A nanobody against a MafI family immunity protein

The target is a bacterial immunity protein of the MafI family. Its site is largely helical, with acidic side chains surrounding a hydrophobic patch. The binder is a nanobody, and both chains are numbered sequentially.

Target sequence: MLKNSNIRLVKVIIDLAIFLEFTSEELLNPDSAIETMEQMAAELQLLNDDEKQEVIKLFQDLSDNYTGEAYDYVKGLPEFLGLI

Starting nanobody: QVQLVESGGGSVQAGGSLRLSCAASGSISGIRAMGWFRQAPGKEREGVAALKTSDGTTYYANSVKGRFTVSLDNAKNTVYLQMNSLKPEDTALYYCAAGYMFRGALEHDSLYQYWGQGTQVTVSA

Predicted complex (target, then binder):
């Protein structure tokens, strides 16, 4: 069942993933950012196949809200997070 | 799904030069890092050079600074490693890699989801 709460949660995941990569290394330790991204991916990979497909579609639909290098990054997130 | 194919390896005497190429194909949007790694026999794989695809920012291992140059041809989706002033310690299997994060690009090979099969570089004294 697709809910508005799922759309909101995926938006939060996207924006956190952007923060982890785009925040300067002076402000955010690279090792910590990598570990956090790996933990996010591990949790998302616990979804079953139907749930993964729903989440993948939400990533794809929401990617249009981003521009420039952020858009390209967000389009790659399903593969990076291991959902595809 | 990204495929990487390296070429340009070979044998050369110390002081010589080689240029490695890595052609990327497939779903390359979202790739933010292209890097070169190397592994000598009996050693751990190490980062050599990395490039951020969005703006061309580069990092180099200290052992190759001033001698190696990484570059990207966006039109051909090909990353190059120009290796000058080669030394016997540069002998290794060189891998091209591509990943979705640039952060920590030389220290964390786990960031790179796609890897080539490698091309051998041999530098004789």

All structures and binding effects here come from computation rather than experiment. Each trial mutates the incumbent, the best design so far, and is compared with it.

Carrying Y100H in CDR3, the binder forms a predicted interaction that about matches the incumbent's. Histidine keeps tyrosine's packing on target Gly76 and Phe80 but loses its hydrogen bond to target Glu79. New contacts elsewhere, including a salt bridge from binder Lys52 to target Glu69, may compensate. The starting design stays.

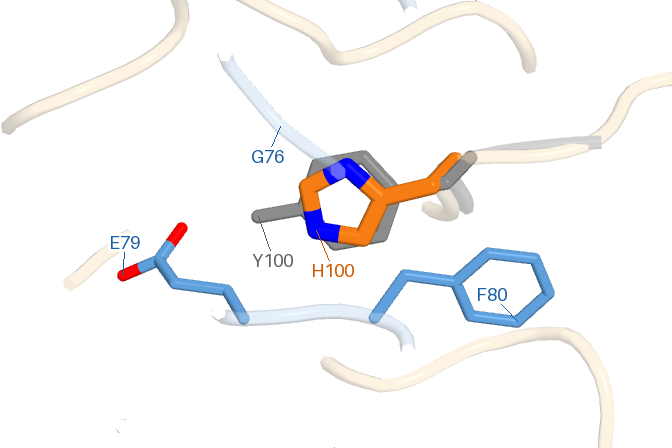
Y100H beside target Gly76, Glu79 and Phe80, with the old side chain gray, the new one orange and target residues blue. The close-ups each come from a single predicted structure, whose polar contacts are dashed; a bond that most other predictions lack is treated as absent in the text.

R103Y, also in CDR3, is flagged as a predicted affinity loss. Binder Arg103 donates hydrogen bonds to the target backbone at Leu20, Glu21, Thr23 and Leu28. Tyrosine yields no reliable pose, plausibly because a rigid, neutral ring cannot serve those carbonyls as a flexible cation does.

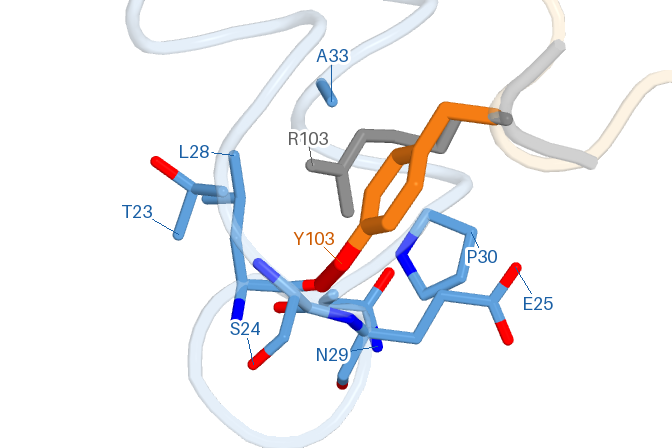
R103Y near target Thr23, Glu25, Leu28 and Pro30.

Predicted affinity for the L111R variant goes down. Binder Leu111, in CDR3, rests on target Ile34, and with arginine the model cannot place the binder confidently. A charge probably suits this hydrophobic spot poorly, however acidic the surroundings.

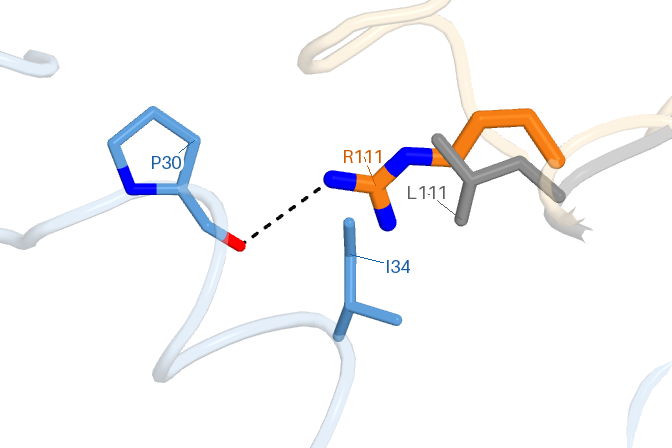
L111R near target Pro30 and Ile34.

With M101R/R103S, the modelled interaction is weaker than the incumbent's. Binder Met101 packs against target Leu20, Glu21, Met37 and Phe80. The pair puts a charge on that mostly nonpolar surface and removes binder Arg103's side-chain hydrogen bonds. No dependable pose emerges, and either mutation could be responsible.

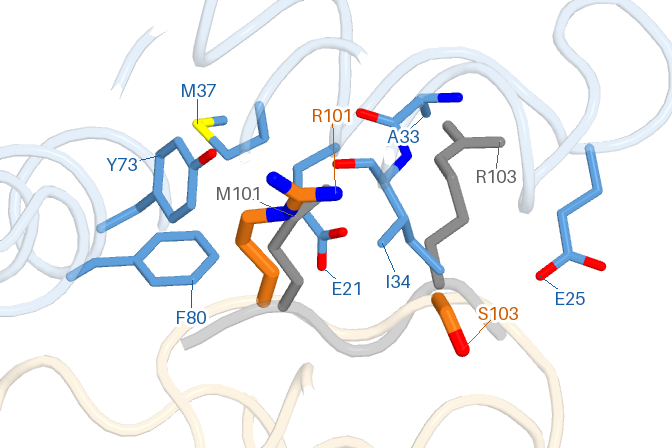
M101R/R103S laid onto the earlier design's pose, near target Glu21, Ile34, Met37 and Phe80.

The flag on R32L, in CDR1, is an expected loss of affinity. Binder Arg32 forms salt bridges with target Glu21 and Glu69 while lying against Phe22 and Tyr73. Leucine could offer packing but no charge, which may be why its pose is uncertain.

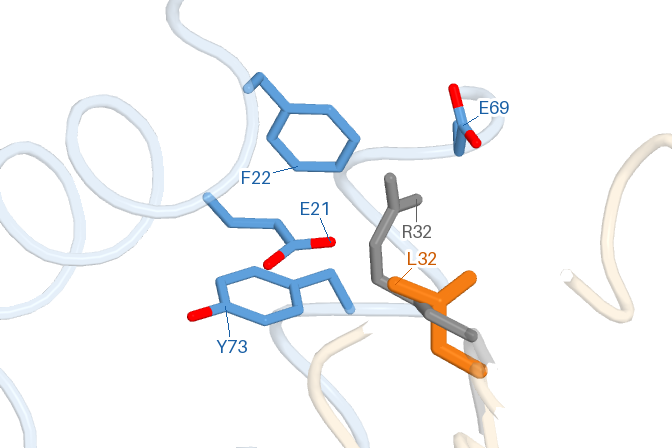
R32L among target Glu21, Phe22, Glu69 and Tyr73.

Predicted affinity rises for R103K. Lysine gives up several of arginine's hydrogen bonds but retains the one to the backbone of target Thr23 and the main-chain bond to Glu21. Its packing extends from target Pro30 to Leu20, Glu21 and Ala33, suggesting that a slimmer cation fits more snugly. R103K joins the incumbent.

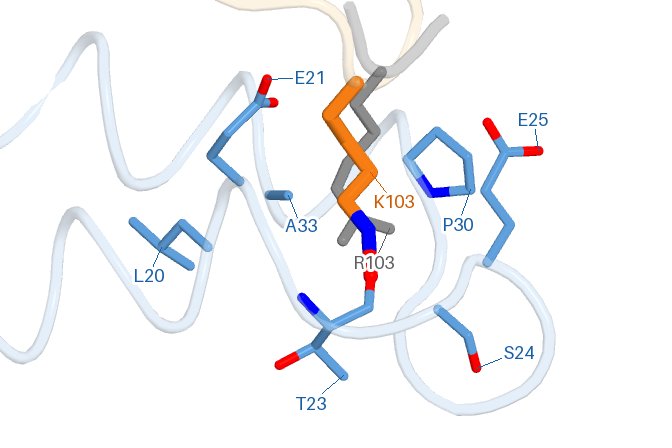
R103K beside target Leu20, Glu21, Thr23, Pro30 and Ala33.

Carrying R32L on this new background, the binder is predicted to interact more weakly than the incumbent. The pose is again unresolved, reinforcing the inference that the salt bridges to target Glu21 and Glu69 help anchor it.

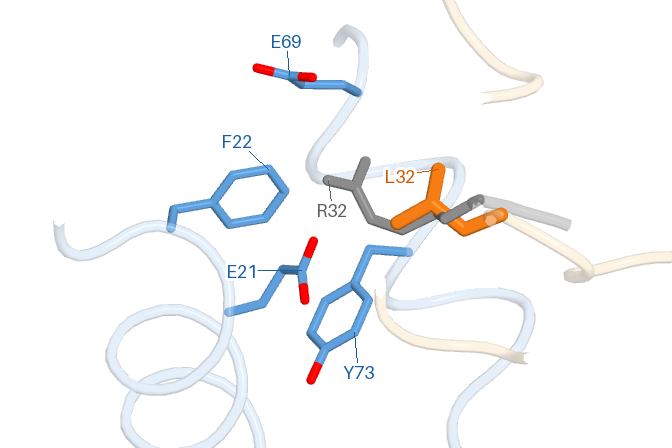
R32L near target Glu21, Phe22, Glu69 and Tyr73.

Y59K, in CDR2, registers as a predicted affinity gain. The tyrosine makes no steady contact with the target, whereas lysine forms a salt bridge with Glu25 in a target loop. An idle position apparently becomes useful through charge pairing, and the mutation is kept.

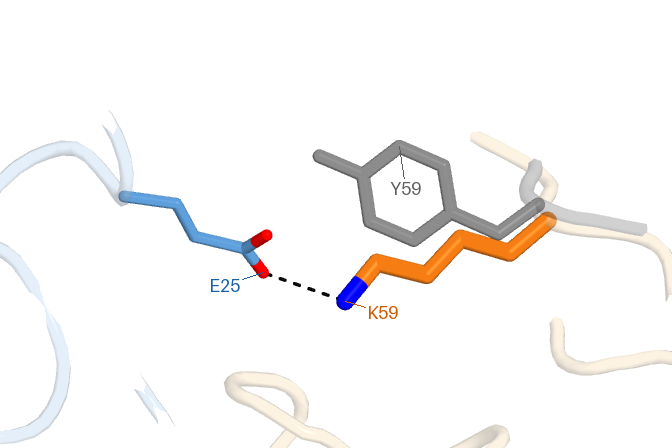
Y59K beside target Glu25.

Predicted affinity goes up when Y100H is added to R103K/Y59K. This time histidine preserves the hydrogen bond to target Glu79 as well as the packing on Gly76 and Phe80. Binder Tyr114 gains packing on target Glu79, although binder Met101 loses target Ala33 and Met37. The retained bond may explain the difference from the earlier tie. Y100H is carried forward.

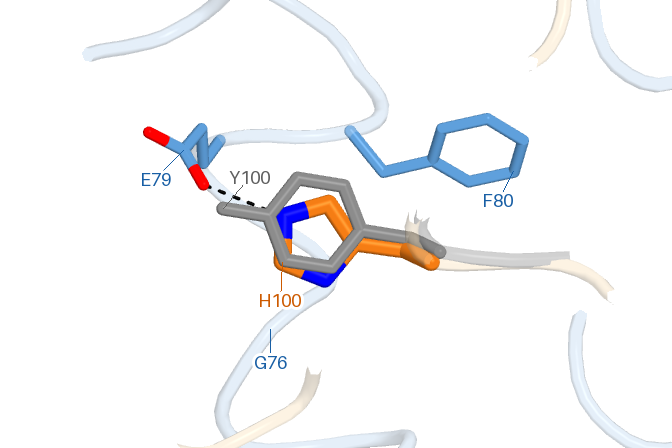
Y100H against target Gly76, Glu79 and Phe80.

With S110T/Q113F in CDR3, the computed interaction is stronger than the incumbent's. Binder Gln113 only grazes target Phe80, while phenylalanine packs on both Glu79 and Phe80. Threonine loses serine's hydrogen bond to target Glu38. The added aromatic contact could outweigh that loss, but neither mutation is tested alone. Both are kept.

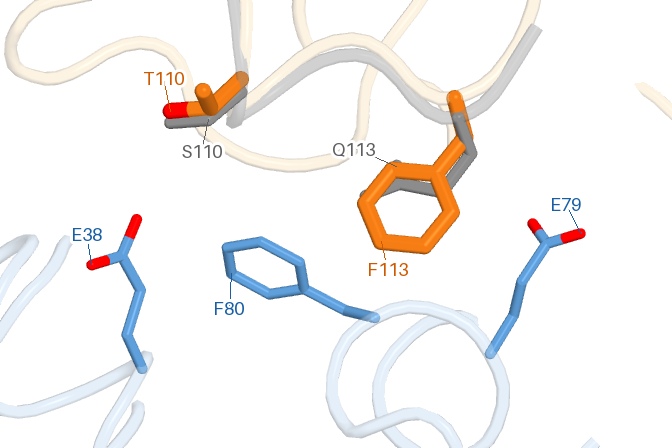
S110T/Q113F near target Glu38, Glu79 and Phe80.

G30L/G104D/L111Q is flagged for a large predicted loss of affinity. The binder's glycines, in CDR1 and CDR3, skim the target near Asp72 and Pro30 respectively, and its Leu111 packs on target Ile34 and Phe80. The variant has no trustworthy pose. Crowding, added negative charge and lost hydrophobic contact are all possible causes.

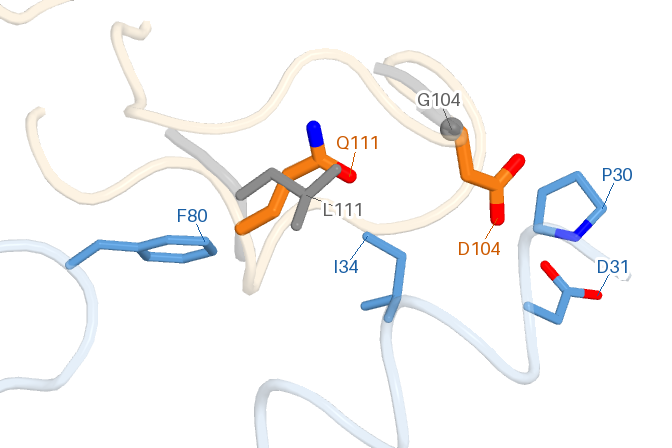
G104D and L111Q near target Pro30, Asp31, Ile34 and Phe80.

Predicted affinity for F102L/T110Q/F113L, all in CDR3, falls sharply. Binder Leu102 keeps the main-chain hydrogen bond to target Glu21, Gln110 only brushes target Ile34 and Glu38, and Leu113 holds target Glu79 but loses Phe80. Farther off, binder Ser54 leaves target Glu69 and binder Arg32 leaves target Phe22, though other contacts form. These shifts do not clearly explain so large a drop.

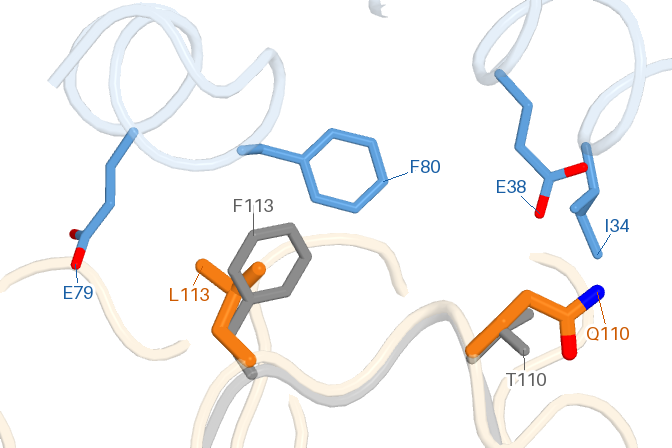
T110Q and F113L near target Ile34, Glu38, Glu79 and Phe80.

Carrying M101V/L111P/F113Q, the binder is expected to interact more strongly than the incumbent. Valine packs on target Met37 and Phe80, where methionine touched Glu21 and Phe80. Proline keeps leucine's contact with target Ile34 but not Phe80, while the restored glutamine packs on Phe80. Binder Thr110 also gains target Ile34. Compact, less flexible residues may seat CDR3 better, though the credit cannot be divided. The whole set enters the incumbent.

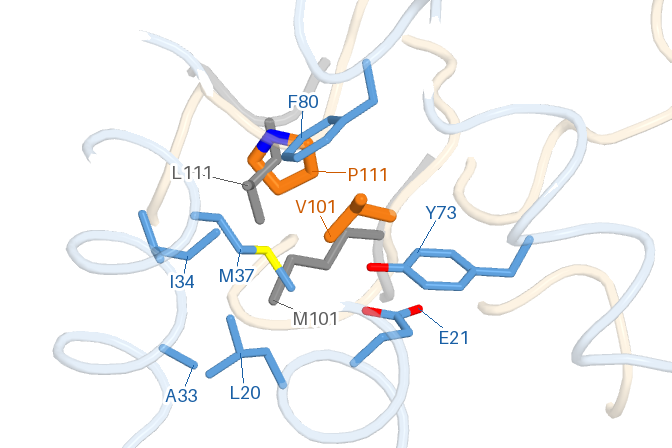
M101V and L111P near target Glu21, Ile34, Met37 and Phe80.

The flag on G104N/H108Q/Y114F, within CDR3, is a computed affinity loss. Asparagine adds packing on target Pro30 and Ile34 and a hydrogen bond to Asp31. However, glutamine gives up histidine's bond to target Asp31 and most of its packing, and phenylalanine lacks the hydroxyl that bonded to target Glu79. Together, the losses seem to outweigh the additions.

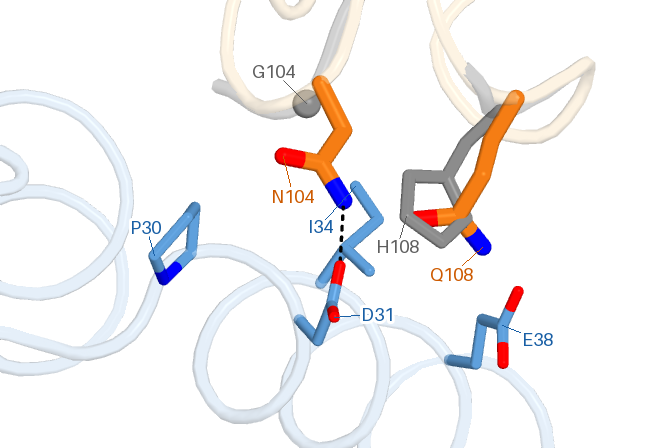
G104N and H108Q near target Pro30, Asp31, Ile34 and Glu38.

Predicted affinity for G30S/S54D stays about the same. Binder Ser30, like the glycine, hardly meets the target. In CDR2, aspartate trades serine's hydrogen bond to target Glu69 for a like-charge approach. Renewed packing of binder His100 on target Phe80 may offset this, but the contacts leave the tie largely unexplained. The incumbent stands.

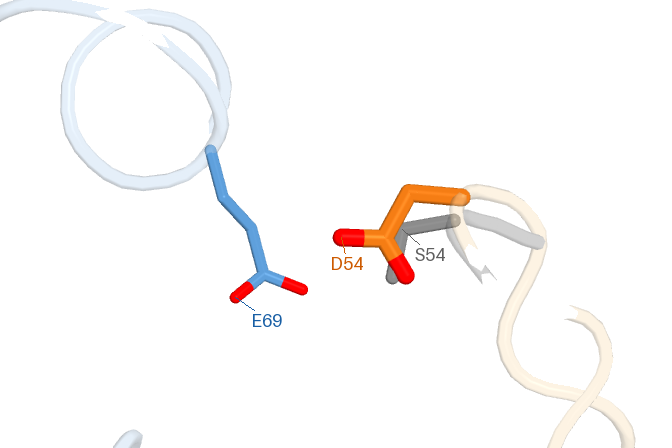
S54D beside target Glu69.

With T110D, the modelled interaction is weaker than the incumbent's. By now binder Thr110 hydrogen-bonds to target Glu38 and packs on Ile34, Glu38 and Phe80. Aspartate loses the bond and the Phe80 contact and sets its carboxylate near Glu38, so repulsion probably contributes.

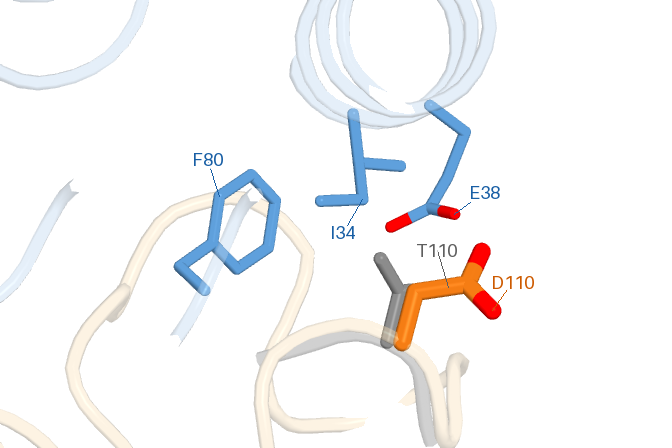
T110D near target Ile34, Glu38 and Phe80.

The best design overall carries Y59K/Y100H/M101V/R103K/S110T/L111P, with binder position 113 back at glutamine. Its predicted binding is far better than the starting design's, and its interface is modelled with confidence.

Final nanobody: QVQLVESGGGSVQAGGSLRLSCAASGSISGIRAMGWFRQAPGKEREGVAALKTSDGTTKYANSVKGRFTVSLDNAKNTVYLQMNSLKPEDTALYYCAAGHVFKGALEHDTPYQYWGQGTQVTVSA

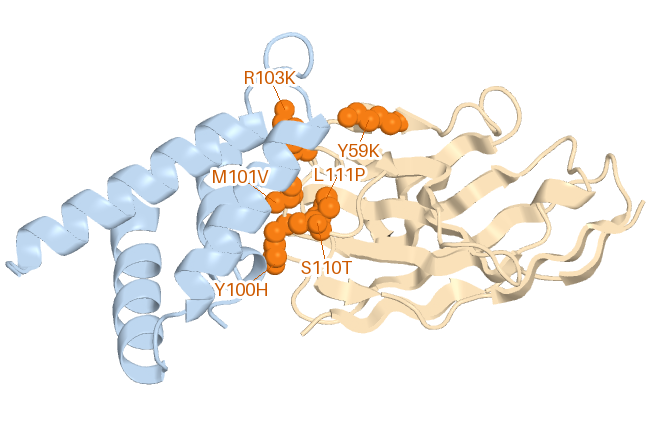
The final complex, with the target pale blue, the binder pale orange and side chains that differ from the start as orange spheres.

The predictions favor a binder that pairs positive charges with the target's acidic rim: Arg32 with target Glu21 and Glu69, Lys59 with target Glu25, and Lys52 with target Glu69. At binder position 103 they favor a flexible cation able to reach the target backbone, lysine more than arginine. The target's Ile34, Met37 and Phe80 appear to want nonpolar partners at binder positions 101 and 111, where valine and proline succeed as part of a set. Hydrogen bonds complete the modelled interface, from binder His100 and Tyr114 to target Glu79, His108 to target Asp31, Thr110 to target Glu38, and the main chain of Phe102 to target Glu21.

The predictions argue against removing the positive charge at binder position 32 or 103, placing arginine on the hydrophobic patch, or facing target Glu38 with an acid. An acid near target Glu69 is tolerated in the one pair tried, but brings no predicted gain.